# Minibinder variants against a Klebsiella/Raoultella glycosyl transferase

The starting design was an 87-residue helical minibinder, modelled against a glycosyl transferase from the Klebsiella/Raoultella group.

Target sequence: MKIYIKKIIKTSRIDIFKKGGIYTFLNPVSYLQLRKTNLLDGFTGVFCDGGVLVKFINFFYREKLERFSFDMTSLAPMVFQYAVKNHKSIYIIGSDELSVDKAKKVIEGSYPGIFIIGHRHGYFKNEEELISVANGIMKQNVDIVIAGMGCGLQEKFLLELKSQGFGKLAFTCGGFFHQLSMSGNAYYPTWINRFNLRFVYRMVKEKHTRLRYIRAGILFPILFIYDLISG

Starting binder: MLRKVTLDTLREFFEREGMSDMLEAMLEVLSSPSEILDAVKASSDGDDYDDLFDFLIGPDGPYAEFLTPEEREYRKSPFYRSIFRRR

This is the structural model for those sequences.
């Protein structure tokens, strides 16, 4: 994980619109999911998503990073405005068919002149279908690809695009399409709210369940510190 | 430059960020043998990490309430699980 955190630090200095490439986001949950994998090795950049992870990195690595997410409060408006101004085509892929279709309509309504050349749900029967879908996108000469399939799958998809020669601009976006499909009802309970007084009280009474510790979010800080020490 | 990890630097960080009760819970777990310490060791050794990983990526894992019904079902597929192969 230290290699990926160093990549996050370097990514803060990238002009993504000049450099291009493929970009993903790391938060406390995806930290746990990806820490033992090599999925992020092939990425041009990794942004720090989530206020908790940013605080840990800034303190222990002595950095002043900002949080970045692919959502309407951070990078998404910048990417969409760039695409309109520069006449860039966008392909969106992820979530279920209904959610991604609604997300397309919301984006088109919010950004007059935006060109979403295609969209697709983010499910693949097997690796062969994933490769075939990536090839279909490559043939369209798409300028910007946005993949919202959840952690792991979205990174694998962008790595496949890169392996087929994609050299333009792509982002993972997690649950962004689902969230847009539900527009007007943003319900993001932060895991921080789960750590109030209930956290201490439950640790005294229910200390032996692996599931409870994960749901309380204590596993991330333990594994982050462990990774920091063990190198 | 990487800050040295000590009990004092941990206390400084967690108190500064208003997370002192999280640090207290971490220290309570670390001072006693528990399932969470076994999970930490497993994540280092690789083989036992598969059980923890199955939970983390599964349909009922952390933050499952933010998944669509299709996404939850898809997380059961052998293809989806194969994506998270360890290095």

The binder's N-terminal loop and helix 1 covered an aromatic patch formed by target Phe56, Phe59 and Phe60. Helices 2 and 3 lay along the target helix bearing Pro221 and Tyr226, and helix 4 met target Leu32 and Gln33. Helices 5 and 6 reached the surface around target Tyr123 and Leu153. All structures and binding effects here came from computation, not measurement.

## The aromatic patch and the other nonpolar contacts

The predicted verdict on F13Y was reduced binding. Binder Phe13, in helix 1, had nestled among target Lys55, Phe56, Phe59 and Phe60. The mutant could not be placed reliably, so its contacts were unknown, but burying a hydroxyl among those rings may have been costly.

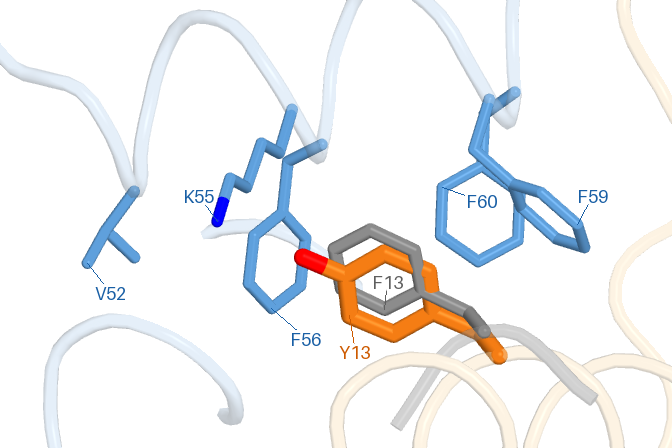
F13Y beside target Lys55, Phe56, Phe59 and Phe60, with the old side chain gray, the new one orange and target residues blue. In every panel, a dashed line is a polar contact in that particular model; the text follows the consensus of the predictions, so the two can differ.

For M22Y with V40Y, the computed call was worse. Binder Met22 in helix 2 had rested on target Pro221, and binder Val40 in helix 3 on target Leu223 and Tyr226. No dependable pose emerged. Either tyrosine might have been too bulky, but their effects could not be separated.

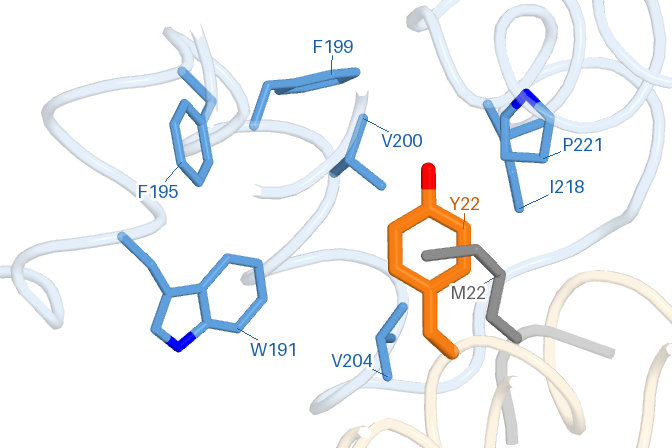
M22Y with target residues including Trp191, Phe195, Ile218 and Pro221.

Relative to the parent sequence, P62I with F84D was predicted to bind far worse. Binder Pro62, in a loop, had made no lasting contact, whereas binder Phe84 in helix 6 had lain against target Leu34, Cys151 and Gly152. Trading that ring for a charge was a plausible cause, although the mutant's placement was uncertain and losing the proline could also have altered the loop.

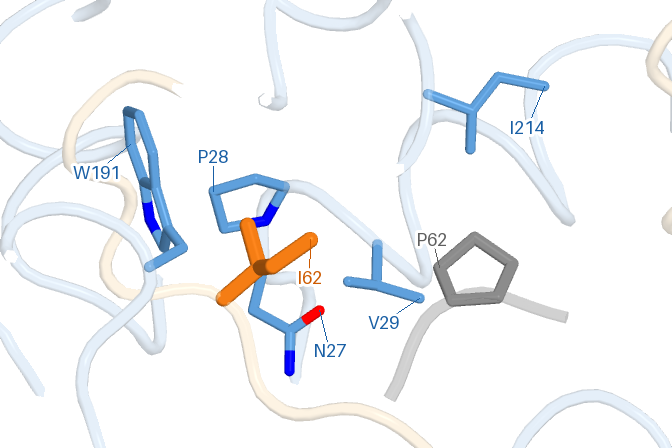
P62I, overlaid on the earlier design's pose, near target Asn27, Pro28 and Val29.

The M26V variant was expected to bind the target about as well as the parent sequence. In helix 2, binder Met26 had spanned target Pro221 and Ile222; the shorter valine reached only Ile222. Binder Val5 also left target Phe60. New contacts may have compensated: binder Phe14, Met19 and Val29 met target Ile225, Phe56 and Ile222, respectively. The change was not kept.

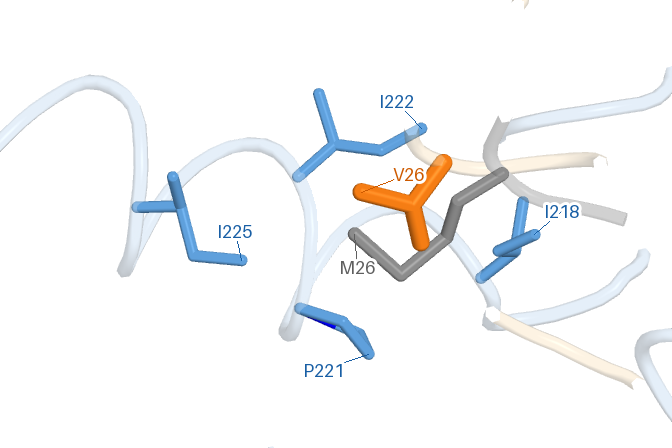
M26V beside target Ile218, Pro221, Ile222 and Ile225.

The mutant carrying F13W and R16L drew a computed call of weakened binding. Binder Phe13 and Arg16 had both leaned on target Phe59, and their replacements could not be positioned with confidence. Together with F13Y, this suggested little room for a larger ring at position 13, though R16L may have contributed.

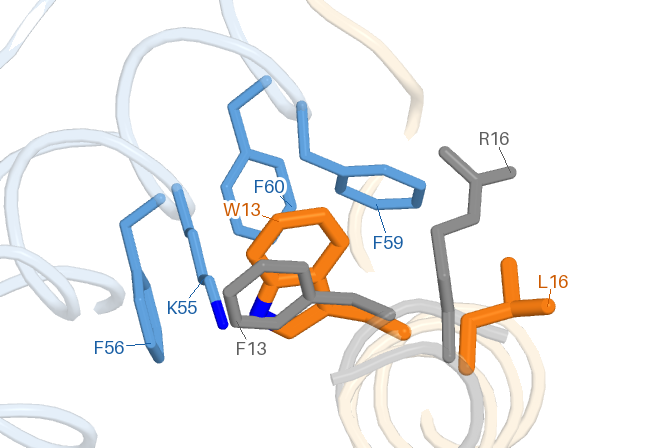
F13W and R16L beside target Lys55, Phe56, Phe59 and Phe60.

The modelled verdict on F13D was greatly reduced binding. No trustworthy pose was obtained, but aspartate would remove the ring packing of binder Phe13 and offer a carboxylate to a largely nonpolar patch. Of the residues tried there, phenylalanine seemed to match both size and chemistry best.

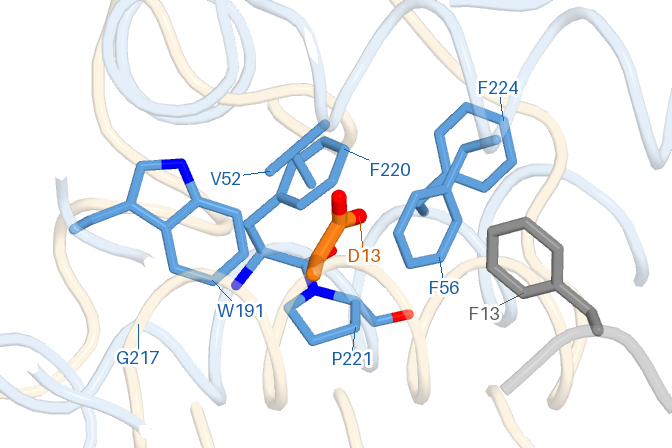
F13D, overlaid on the earlier design's pose, with target residues including Val52, Phe56, Phe220 and Phe224.

For E17W, the predicted call was no real difference. Binder Glu17 in helix 1 had formed a salt bridge with target Lys55; tryptophan gave that up but still lay against the lysine. Elsewhere, binder Asp51 gained a salt bridge to target Arg212, and binder Tyr49 left target Lys36. The original charge pair appeared dispensable, and the starting design remained the parent sequence.

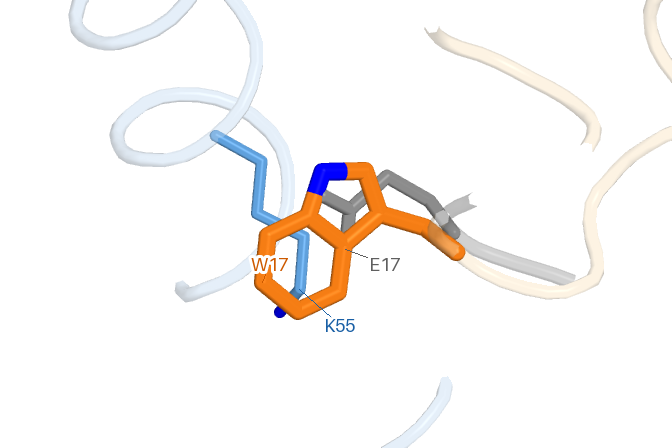
E17W beside target Lys55.

## The helical faces and their margins

Relative to the parent sequence, E70A was predicted to bind better, and it was carried forward. Neither glutamate nor alanine at this helix 5 position held a steady contact with the target, but the pose shifted. Binder Tyr49 gained a hydrogen bond to the backbone of target Gln33, binder Tyr63 also hydrogen-bonded to Gln33, and binder Phe55 met target Ala216. Binder Leu2, Tyr49 and Phe79 lost their packing against target Leu228, Lys36 and Leu130, respectively. The benefit was presumably indirect, perhaps reflecting alanine's preference for helices or the removal of a charge.

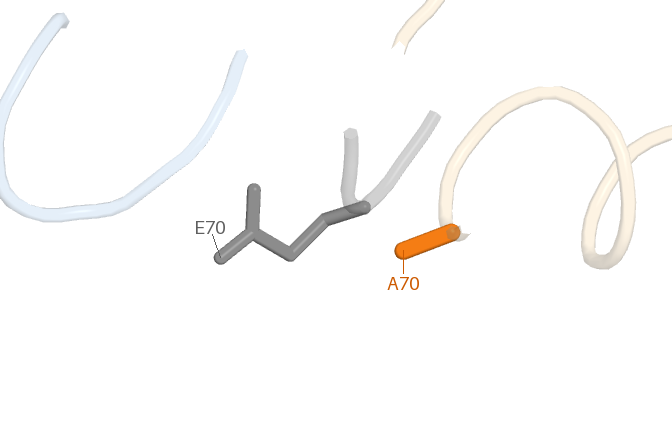
E70A, with the old binder overlaid on the new pose and no target residue near enough to draw.

The variant with A25M and F55D was expected to bind the target worse. Binder Met25 in helix 2 settled against target Ile218, which alanine had only grazed. In helix 4, however, binder Phe55 had covered target Ala216, and aspartate merely brushed target Arg215. Binder Leu56 and Tyr63 lost contacts with target Gln33, as did binder Pro62 with target Val29. Loosening around helix 4 probably outweighed the methionine's packing.

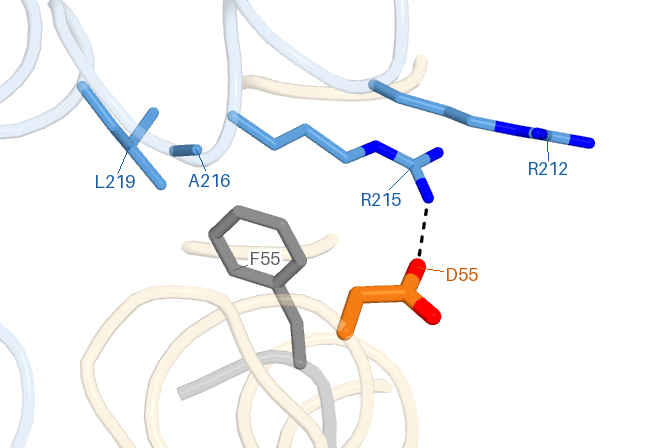
F55D near target Arg212, Arg215, Ala216 and Leu219.

The mutant combining L10V and R16E received a computed call of greatly weakened binding. In helix 1, binder Leu10 had bridged target Phe60 and Ile225, while valine retained only Ile225. Binder Glu16 scarcely reached target Phe59, where arginine had packed. Binder Leu2 and Phe55 picked up target Phe60 and Arg212, but binder Pro62, Tyr63 and Glu71 let go of target Val29, Gln33 and Tyr123, respectively. Poorer coverage of the aromatic patch was a likely cause, with neither change tested alone.

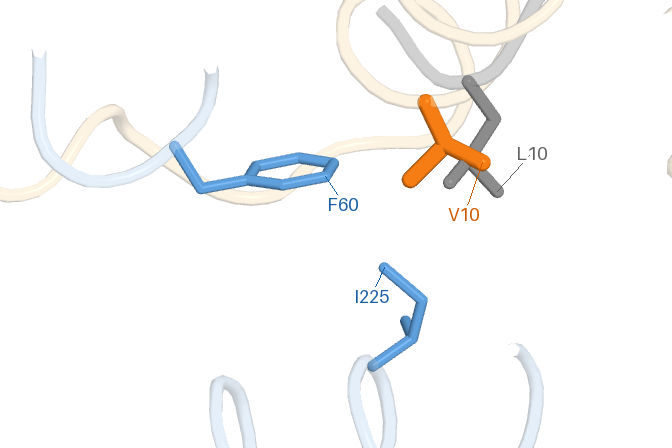
L10V beside target Phe60 and Ile225.

The predicted verdict on S43I with D51L was improved binding, and both entered the parent sequence. Binder Ser43 in helix 3 had made a backbone hydrogen bond to target Lys36; isoleucine only skimmed target Arg35, Leu219 and Leu223. Binder position 51 in helix 4 had no persistent contact before or after, and binder Tyr49 lost its bond to the backbone of target Gln33. A less polar surface may have suited the nearby target leucines, but the contacts did not clearly explain the gain.

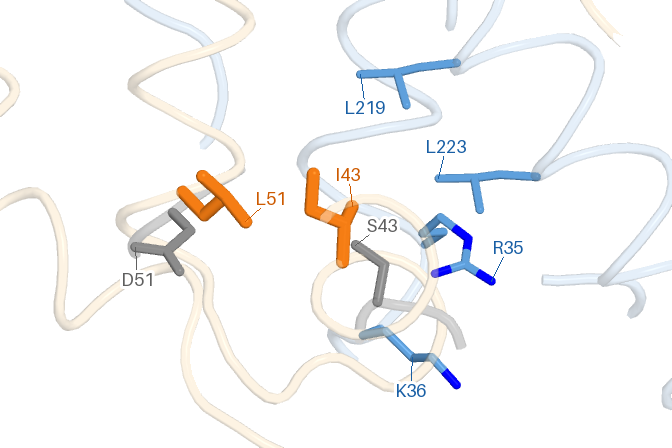
S43I and D51L with target Arg35, Lys36, Leu219 and Leu223.

For L30M with L56A, the computed call was far worse. Binder Leu30 in helix 2 had hardly touched target Ile222, while binder Leu56 in helix 4 had sat against target Val29 and Gln33. The mutant gave no reliable pose. A gap left by the small alanine seemed the likelier cause, though the methionine could not be excluded.

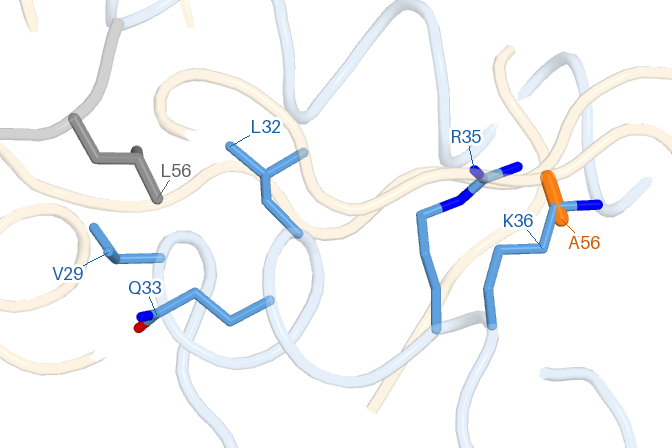
L56A, overlaid on the earlier design's pose, near target Val29, Leu32 and Gln33.

## In and around the loops

Relative to the parent sequence, M1Y with S44A was predicted to bind better, and both changes were kept. At the binder's N-terminus, Met1 had made a backbone hydrogen bond to target Arg62; tyrosine only lightly touched target Phe60, Tyr61 and Arg62. In helix 3, binder Ala44 preserved the serine's backbone hydrogen bond to target Arg35 and its packing against target Tyr226, so the hydroxyl appeared unnecessary. Binder Arg16 and Val29 lost contact with target Phe59 and Ile218, respectively. These contacts left the improvement unexplained.

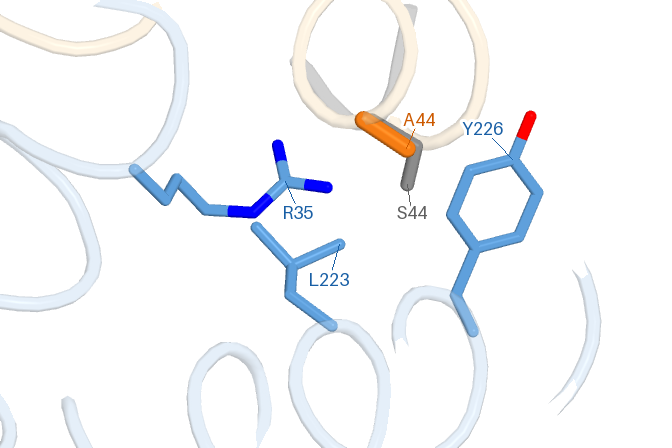
S44A beside target Arg35, Leu223 and Tyr226.

The Y74I variant was expected to bind the target about equally well, and was not retained. Binder Tyr74 in helix 5 had hydrogen-bonded to the backbone of target Phe124. Isoleucine lost that bond, kept the packing against target Tyr123 and Leu153, and added target Met149, which may have compensated. Helix 4 also rearranged its contacts around target Leu32 and Gln33.

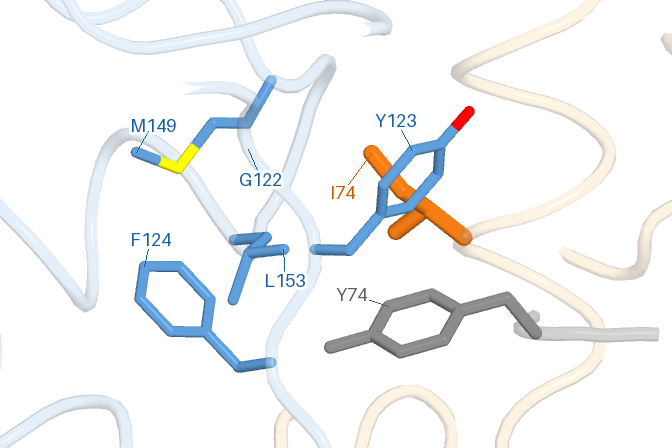
Y74I beside target Tyr123, Phe124, Met149 and Leu153.

The P59E mutant drew a computed call of essentially unchanged binding, and the parent sequence stood. Neither residue at this binder loop position engaged the target consistently. Binder Arg16 regained target Phe59 and binder Tyr80 formed a hydrogen bond to target Gln33, without evident benefit.

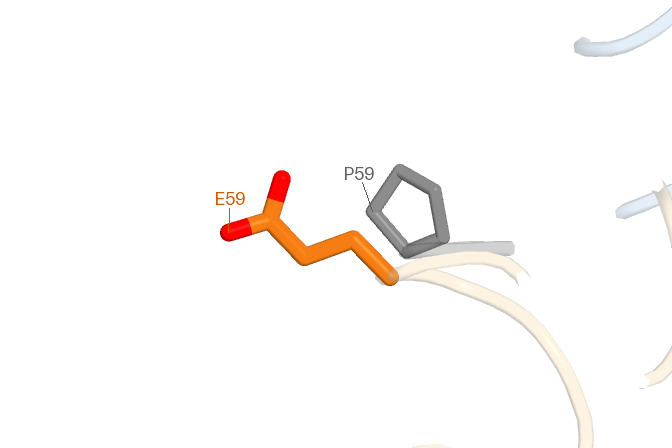
P59E, with the old binder overlaid on the new pose and no target residue close enough to show.

## The whole interface

The best design carried M1Y, S43I, S44A, D51L and E70A. It was predicted to bind far better than the start, and its interface was modelled with confidence.

Final binder: YLRKVTLDTLREFFEREGMSDMLEAMLEVLSSPSEILDAVKAIADGDDYDLLFDFLIGPDGPYAEFLTPAEREYRKSPFYRSIFRRR

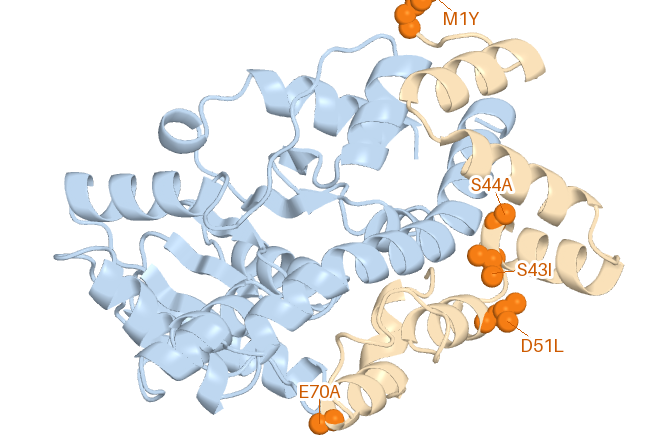
The final complex, with the target pale blue, the binder pale orange and side chains that differ from the start as orange spheres.

The predictions favored nonpolar coverage of target Phe56, Phe59 and Phe60, most clearly by phenylalanine at binder position 13. Paired changes suggested, less directly, keeping leucine at binder positions 10 and 56 and phenylalanine at 55 and 84. The hydrogen bond from binder Tyr63 to target Gln33 appeared with an improvement and vanished in some poorer mutants. Binder positions 17, 26 and 74 tolerated hydrophobic replacements that preserved some packing.

The favored changes mostly replaced acidic or small polar residues at the margins with alanine or larger aliphatic side chains, though only E70A was tested alone. The predictions argued against larger rings at binder position 13, tyrosines at 22 and 40 together, shortened interface leucines, and aspartate in place of a contacting phenylalanine.